The target is the IrrE N-terminal-like domain-containing protein.

Target sequence: MDLLKVGGMTYNVVIQEHFKAYDDDRNLWGYCDYEQQIIYIRESLSEQKKKQVLVHELTHAILHEVGYKEQDEELVSRFSIGLHQVLKDNPTLTFQS

Starting nanobody, numbered sequentially rather than by an antibody scheme: QVQLQESGGGLVQAGGSLRLSCVASGRTSGLKAMVWFRQAPGKERKFVAAIEKGETNYAESVKGRFTISRDNAKNTVHLQMNSLKPEDTAVYYCHSFDLIKIKSYWGKGTQVTVSS

Predicted starting complex, target first:
Amino acid sequence: MDLLKVGGMTYNVVIQEHFKAYDDDRNLWGYCDYEQQIIYIRESLSEQKKKQVLVHELTHAILHEVGYKEQDEELVSRFSIGLHQVLKDNPTLTFQS
Amino acid sequence: QVQLQESGGGLVQAGGSLRLSCVASGRTSGLKAMVWFRQAPGKERKFVAAIEKGETNYAESVKGRFTISRDNAKNTVHLQMNSLKPEDTAVYYCHSFDLIKIKSYWGKGTQVTVSS
């Protein structure tokens, strides 16, 4: 599955070295564009770091799609680290029928 | 090891149609979704349309005018563009993301120019 389904919305994931249009100080390793529904991840990161950044940006997308107008970046960072570890430790946690 | 190649761009009058194609080659087994982006001069690359397992999604600006389709036997995705407007002028890029390898693959782009 290459597209991510979040709260009934579909997000694209793009690996890209430079975020030219996003000249801000947010997470330089990734960015979640809610309007375009794109998760960006920096190309130069290791595969392991890219996966952590993906979980981090996915956490942002989840919170946005369930209606949180403001998001605490420290909470997102800590939660996404914990979530990533849960997913790695529990590979059968998919709820597929 | 994946190559994407777009074709079908060109010059067309407003109201006209074009059909873009994107052919994937190489080790394509992990590529499930195909996405079209476009980039107008001096602007950011923007989402146009996506297809995965028959499910399609479109940017609001192209709904009802553009249709994405896929021919799995030929590893080809098409973008049928009808009722073209000058604001559709852009380089159109084919993209796919491999979730397992955490990699993006881009084509080189094909120019679409819509004259008024």

All structures and effects on binding described here come from prediction, and none has been measured.

## Trial 1

How does the starting nanobody fare with A33→L + I102→M?

Result: Predicted binding is much weaker. Originally, A33 in CDR1 rests against target L3, and I102 in CDR3 against target K50 and K51. The variant has no reliable modelled pose, so contacts cannot explain the loss or assign it to either change. The starting design remains the running best.

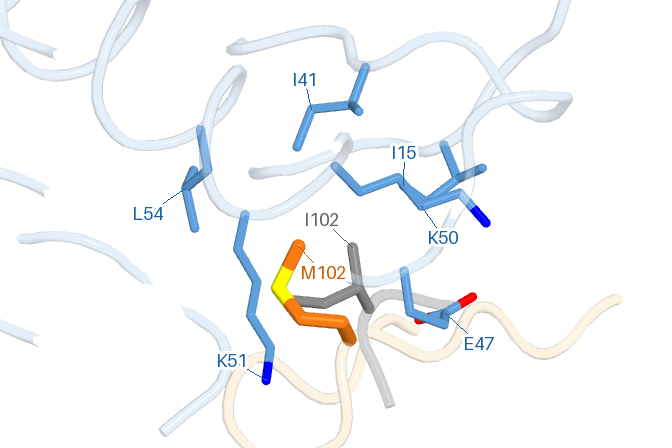
I102→M beside target E47, K50, K51 and L54, with the old side chain gray, the new one orange and target residues blue. Only one of the repeated predictions is pictured each time, with dashes for its possible hydrogen bonds; the text counts only contacts that most of the models share.

## Trial 2

What does S104→A do in CDR3?

Result: It is expected to reduce affinity sharply, and is dropped. Serine lies against target I15 and hydrogen-bonds to its backbone. Alanine lacks the hydroxyl, and the complex can no longer be modelled with confidence, which suggests that this bond helps anchor the loop.

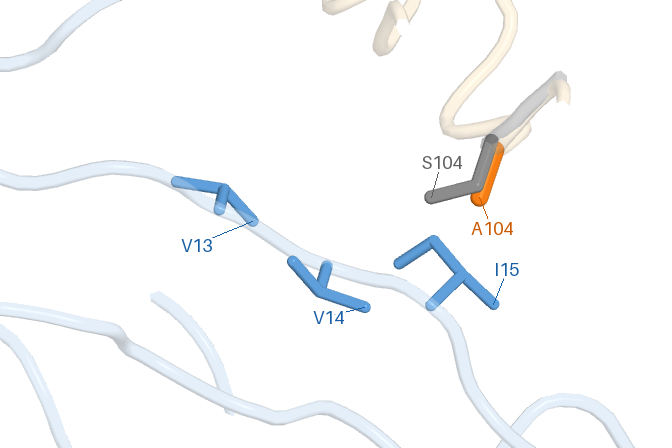
S104→A overlaid on the earlier pose, near target V13, V14 and I15.

## Trial 3

How does E52→F in CDR2 affect the design?

Result: Predicted binding is weaker, so the glutamate stays. Although it sits near the like charge of target D2, E52 hydrogen-bonds to the backbone of both D2 and L3. A phenylalanine ring cannot make those bonds, a likely reason why the variant finds no dependable pose.

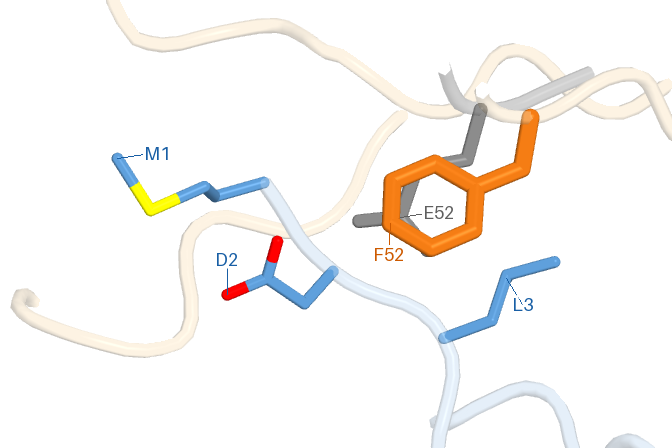
E52→F with target M1, D2 and L3.

## Trial 4

What follows from S96→V in CDR3?

Result: Predicted binding is about the same. Serine has no consistent contact with the target, and valine only grazes target M1, apparently too little to matter. The change is not kept.

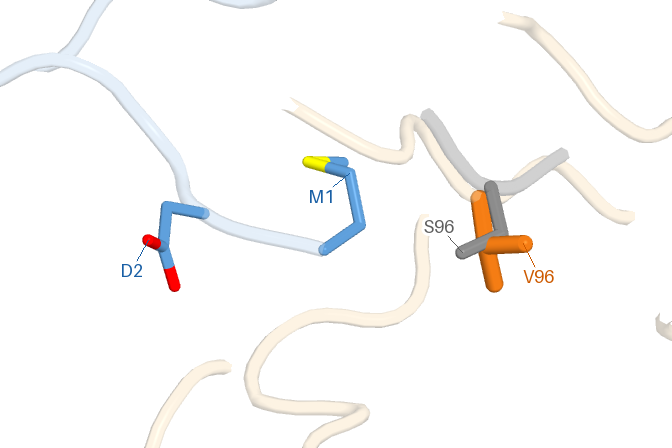
S96→V near target M1 and D2.

## Trial 5

What is the effect of N57→D + I100→E + S104→N?

Result: Together they are expected to enhance affinity, and all three enter the running best. In CDR3, N104 preserves serine's contact and backbone hydrogen bond with target I15, while E100, like the isoleucine before it, only brushes target E47 and K51. In CDR2, position 57 goes from resting on target T10 to skimming T10 and Q37. Elsewhere, binder F37 gains contact with target N12, and binder I102 with target E47. A slightly better overall fit may be responsible, but no single change can be credited.

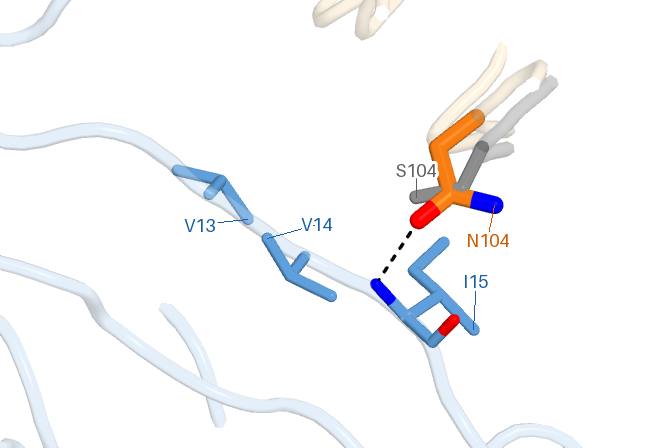
S104→N alongside target V13, V14 and I15.

## Trial 6

What happens with I102→M alone?

Result: Expected affinity is essentially unchanged, and isoleucine stays. Both side chains lie against the target's helical residues E47, K50, K51 and L54. Either hydrophobic residue seems able to cover the leucine and the hydrocarbon stretches of the charged side chains.

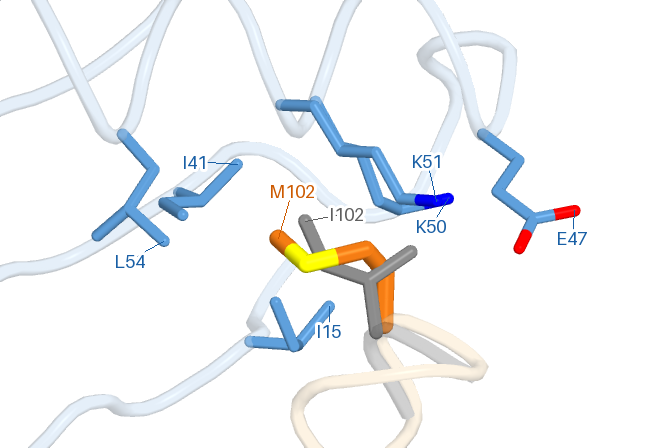
I102→M among target I15, I41, E47, K50, K51 and L54.

## Trial 7

How does D98→S in CDR3 compare with the running best?

Result: Predicted binding is stronger, and S98 is carried forward. Aspartate makes no lasting contact, and serine only just reaches target D2, so added packing hardly explains the gain. More plausibly, removing a negative charge eases repulsion from that acidic residue.

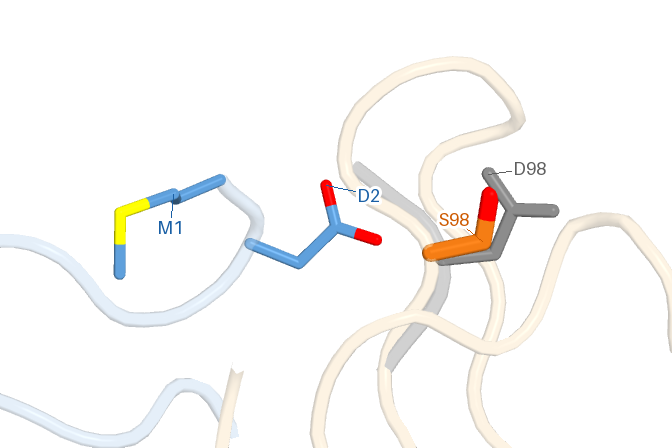
D98→S near target M1 and D2.

## Trial 8

What comes of pairing A33→L + D57→P?

Result: The pair is expected to enhance affinity and joins the running best. Alanine touched only target L3, whereas leucine covers D2 as well. Position 57 shifts from target T10 to L3, giving that leucine another nonpolar partner. Nearby, binder E52 trades packing on L3 for D2, binder E55 gains target M1, and binder K32 loses its packing on D2.

The nanobody may fit the target's N-terminus more snugly, though the two changes cannot be separated. A33→L also appeared in trial 1, so its effect seems to depend on the residues that accompany it.

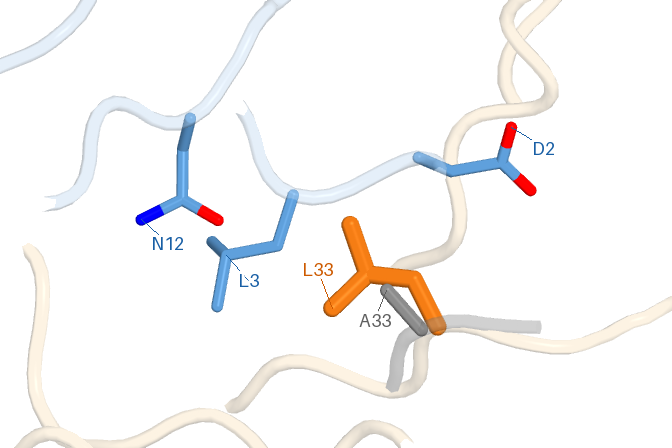
A33→L with target D2, L3 and N12.

## Trial 9

What does E52→D do in CDR2?

Result: This change is expected to reduce affinity and is discarded. Aspartate retains the hydrogen bonds to the backbone of target D2 and L3, and the like charge near D2, but leans on M1 and L3 instead of M1 and D2. Binder A50 gains contact with target L3, while binder K46 loses target Q36. The shorter side chain may have to shift the nanobody to make the same bonds.

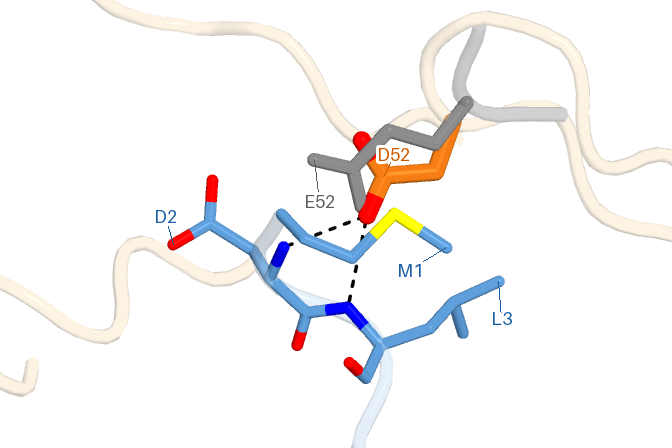
E52→D beside target M1, D2 and L3.

## Trial 10

How does the design respond to G30→D in CDR1?

Result: Predicted binding holds about level, and glycine is retained. Both residues have only marginal contact with target D2. This position is probably too peripheral for the added charge to matter.

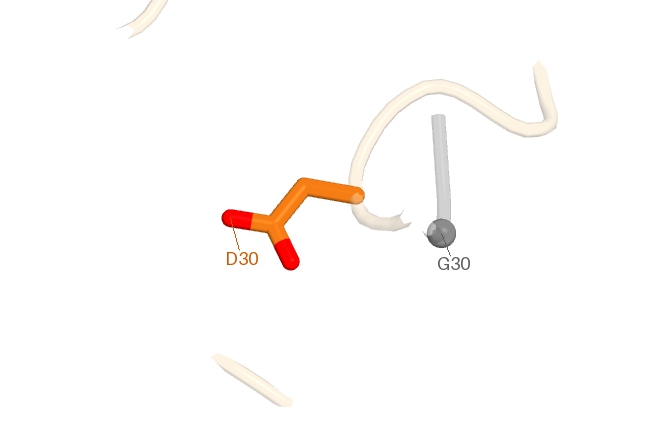
G30→D, with no target residue close enough to be drawn.

## Trial 11

What is the outcome of E52→V + E55→D in CDR2?

Result: Predicted binding is far weaker, and neither change is kept. V52 touches only target L3, giving up glutamate's backbone hydrogen bonds and its packing on M1 and D2. D55 keeps the salt bridge to target K5 but no longer nestles against M1 and K5. Binder P57 also loses target L3. Losing the hydrogen bonds would fit trial 3, but the shorter residue at 55 may contribute too.

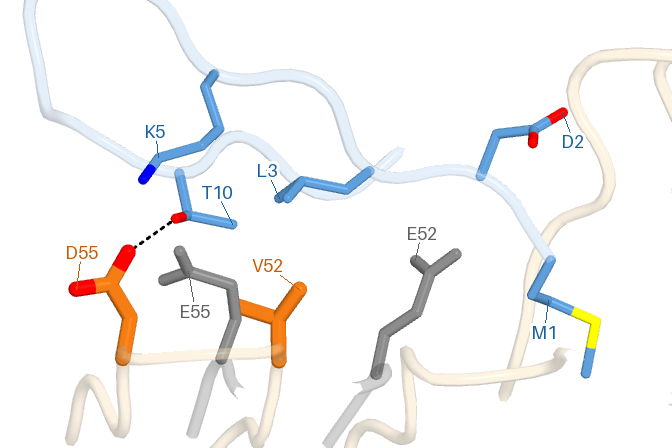
E52→V + E55→D with target M1, D2, L3, K5 and T10.

## Trial 12

How does E55→W + F97→E + N104→Y fare?

Result: A large reduction in affinity is expected, so the running best stands. No trustworthy pose emerges, and any of the changes could be responsible. Tryptophan cannot form the salt bridge that E55 makes with target K5. Glutamate puts a charge where F97, in CDR3, covers the hydrophobic target residues V13 and I15. Tyrosine is probably too long to reproduce the hydrogen bond from N104 to the backbone of target I15.

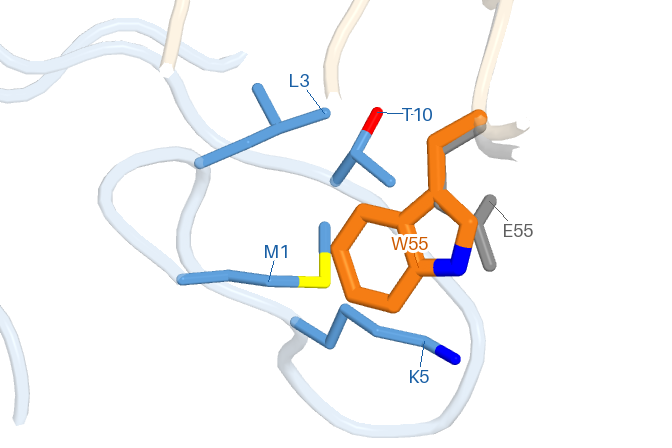
E55→W overlaid on the earlier pose, near target M1, L3, K5 and T10.

## Trial 13

What happens with L33→I + I102→R?

Result: Predicted binding is much weaker, and both changes are set aside. L33 had rested on target D2 and L3, and I102 on target E47, K50 and K51, but the variant cannot be placed reliably. Arginine may be repelled by the two lysines despite the nearby glutamate, and isoleucine's earlier branch point may fit poorly at 33. The trial does not distinguish these possibilities.

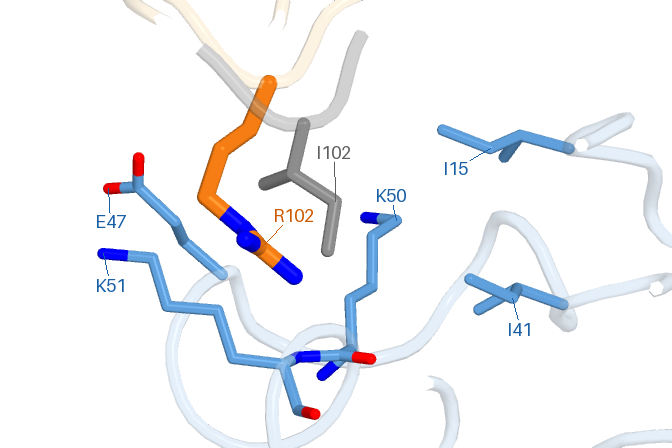
I102→R overlaid on the earlier pose, among target I15, I41, E47, K50 and K51.

## Trial 14

What effect does L33→R + F97→P have?

Result: The pair is expected to reduce affinity greatly and is not adopted. With no convincing pose, the reasons remain inferences. Arginine might pair with target D2, but it is a poor substitute for leucine against target L3. Proline removes the ring that covers target V13 and I15 and may also distort CDR3.

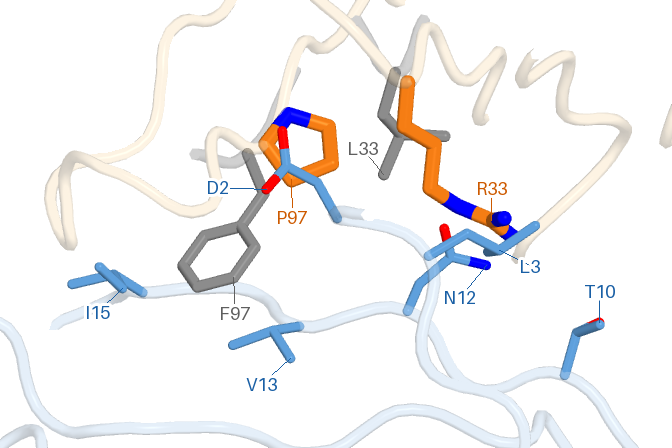
L33→R + F97→P overlaid on the earlier pose, with target D2, L3, T10, N12, V13 and I15.

## Trial 15

What follows from S98→T in CDR3?

Result: Expected affinity is much the same, so serine stays. Threonine grazes target D2 just as serine does, and binder I102 picks up contact with target L54 without a clear benefit. Two neutral residues performing alike supports the idea that aspartate's charge was the drawback here.

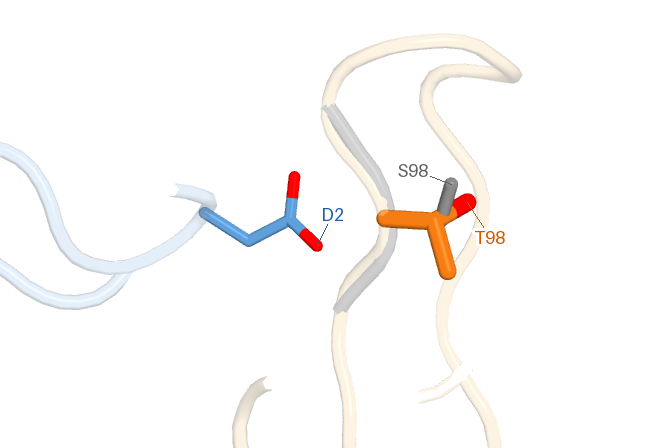
S98→T near target D2.

## Trial 16

How does N104→P in CDR3 affect the design?

Result: Predicted binding becomes far weaker, and asparagine is retained. Proline cannot donate the hydrogen bond that asparagine makes to the backbone of target I15, and no dependable pose is found. This echoes alanine in trial 2, although proline's rigid backbone could add to the cost.

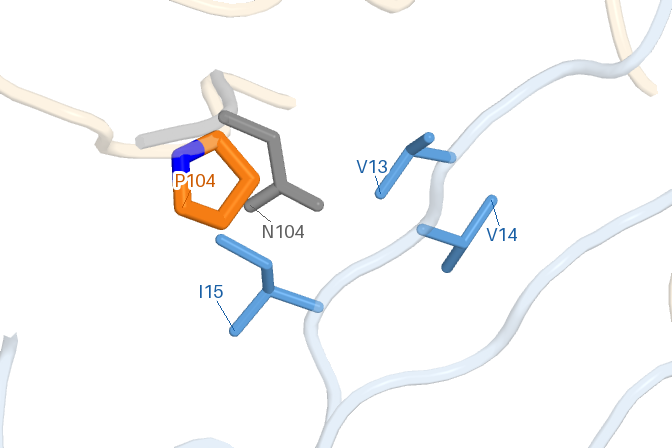
N104→P overlaid on the earlier pose, near target V13, V14 and I15.

## Trial 17

What does L33→Y + V35→H do in CDR1?

Result: Affinity is expected to fall steeply, leaving the running best as it is. L33 had fitted against target D2 and L3, and V35 against target N12, while the variant's placement is uncertain. Two larger, more polar rings may crowd this surface, but their separate effects are unknown.

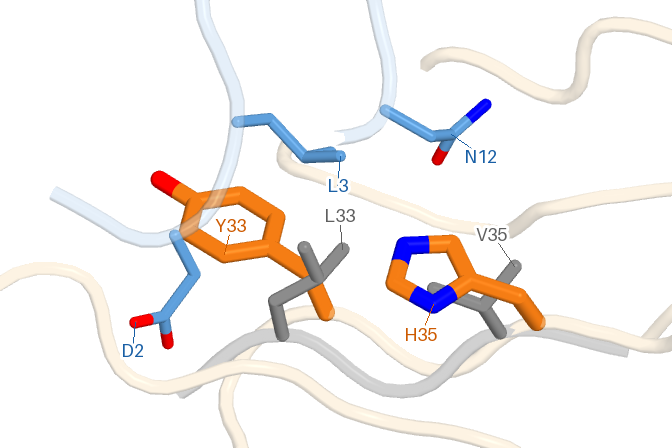
L33→Y + V35→H with target D2, L3 and N12.

## Trial 18

How does V35→D + F97→P compare with the running best?

Result: Predicted binding is much weaker, and neither change is carried forward. Aspartate puts a charge where valine meets target N12, and proline takes the aromatic cover away from target V13 and I15. No reliable pose results. F97→P also featured in trial 14, which makes it a suspect, but it is never tested alone.

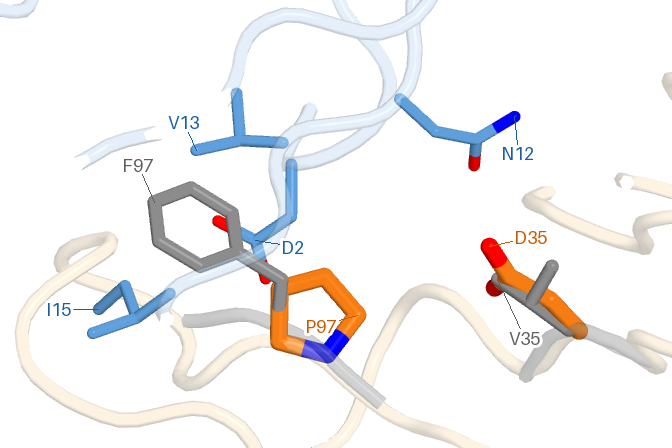
V35→D + F97→P overlaid on the earlier pose, with target D2, N12, V13 and I15.

## What this target wants

The best design overall is the one from trial 8, which differs from the start by A33→L + N57→P + D98→S + I100→E + S104→N. Its predicted binding is far stronger than the starting nanobody's, and its interface is modelled with confidence.

Final sequence: QVQLQESGGGLVQAGGSLRLSCVASGRTSGLKLMVWFRQAPGKERKFVAAIEKGETPYAESVKGRFTISRDNAKNTVHLQMNSLKPEDTAVYYCHSFSLEKIKNYWGKGTQVTVSS

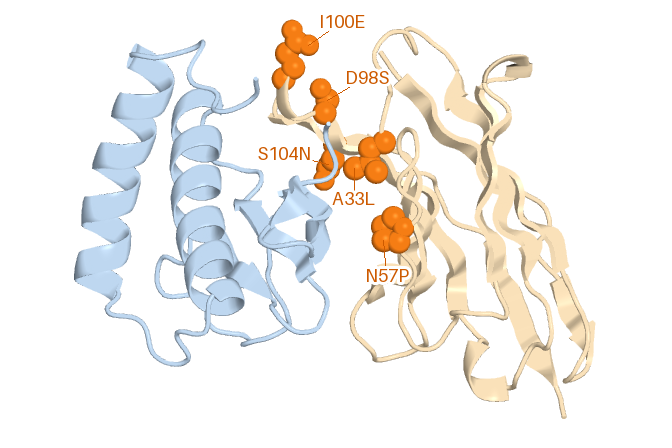
The final complex, with the target pale blue, the binder pale orange and side chains that differ from the start as orange spheres.

At the target's N-terminus, the predictions favor glutamate at binder position 52, hydrogen-bonded to the backbone of D2 and L3. Even aspartate does less well. Binder L33 and P57, favored as a pair, supply nonpolar contact with target L3, and binder E55 forms a salt bridge with target K5. At binder position 98, near target D2, neutral serine or threonine is preferred to aspartate.

Along the target's N12 to I15 strand, the predictions favor a compact hydrogen-bond donor at binder position 104, such as serine or asparagine, to meet the I15 backbone. Binder F97 covers target V13 and I15, and binder V35 meets target N12, though both are changed only in combinations. The framework aromatics F37, F47 and W106 also line this strand and remain untested. Against the target helix, binder position 102 accepts isoleucine or methionine, while positions 30 and 96 at the margins tolerate the changes tried.

The predictions argue most directly against replacing binder E52, putting alanine or proline at 104, or leaving aspartate at 98. With less certainty, because the evidence comes from combined changes, they also discourage losing the ring at 97, replacing E55, isoleucine at 33, and charged or bulky polar residues at 33, 35 and 102.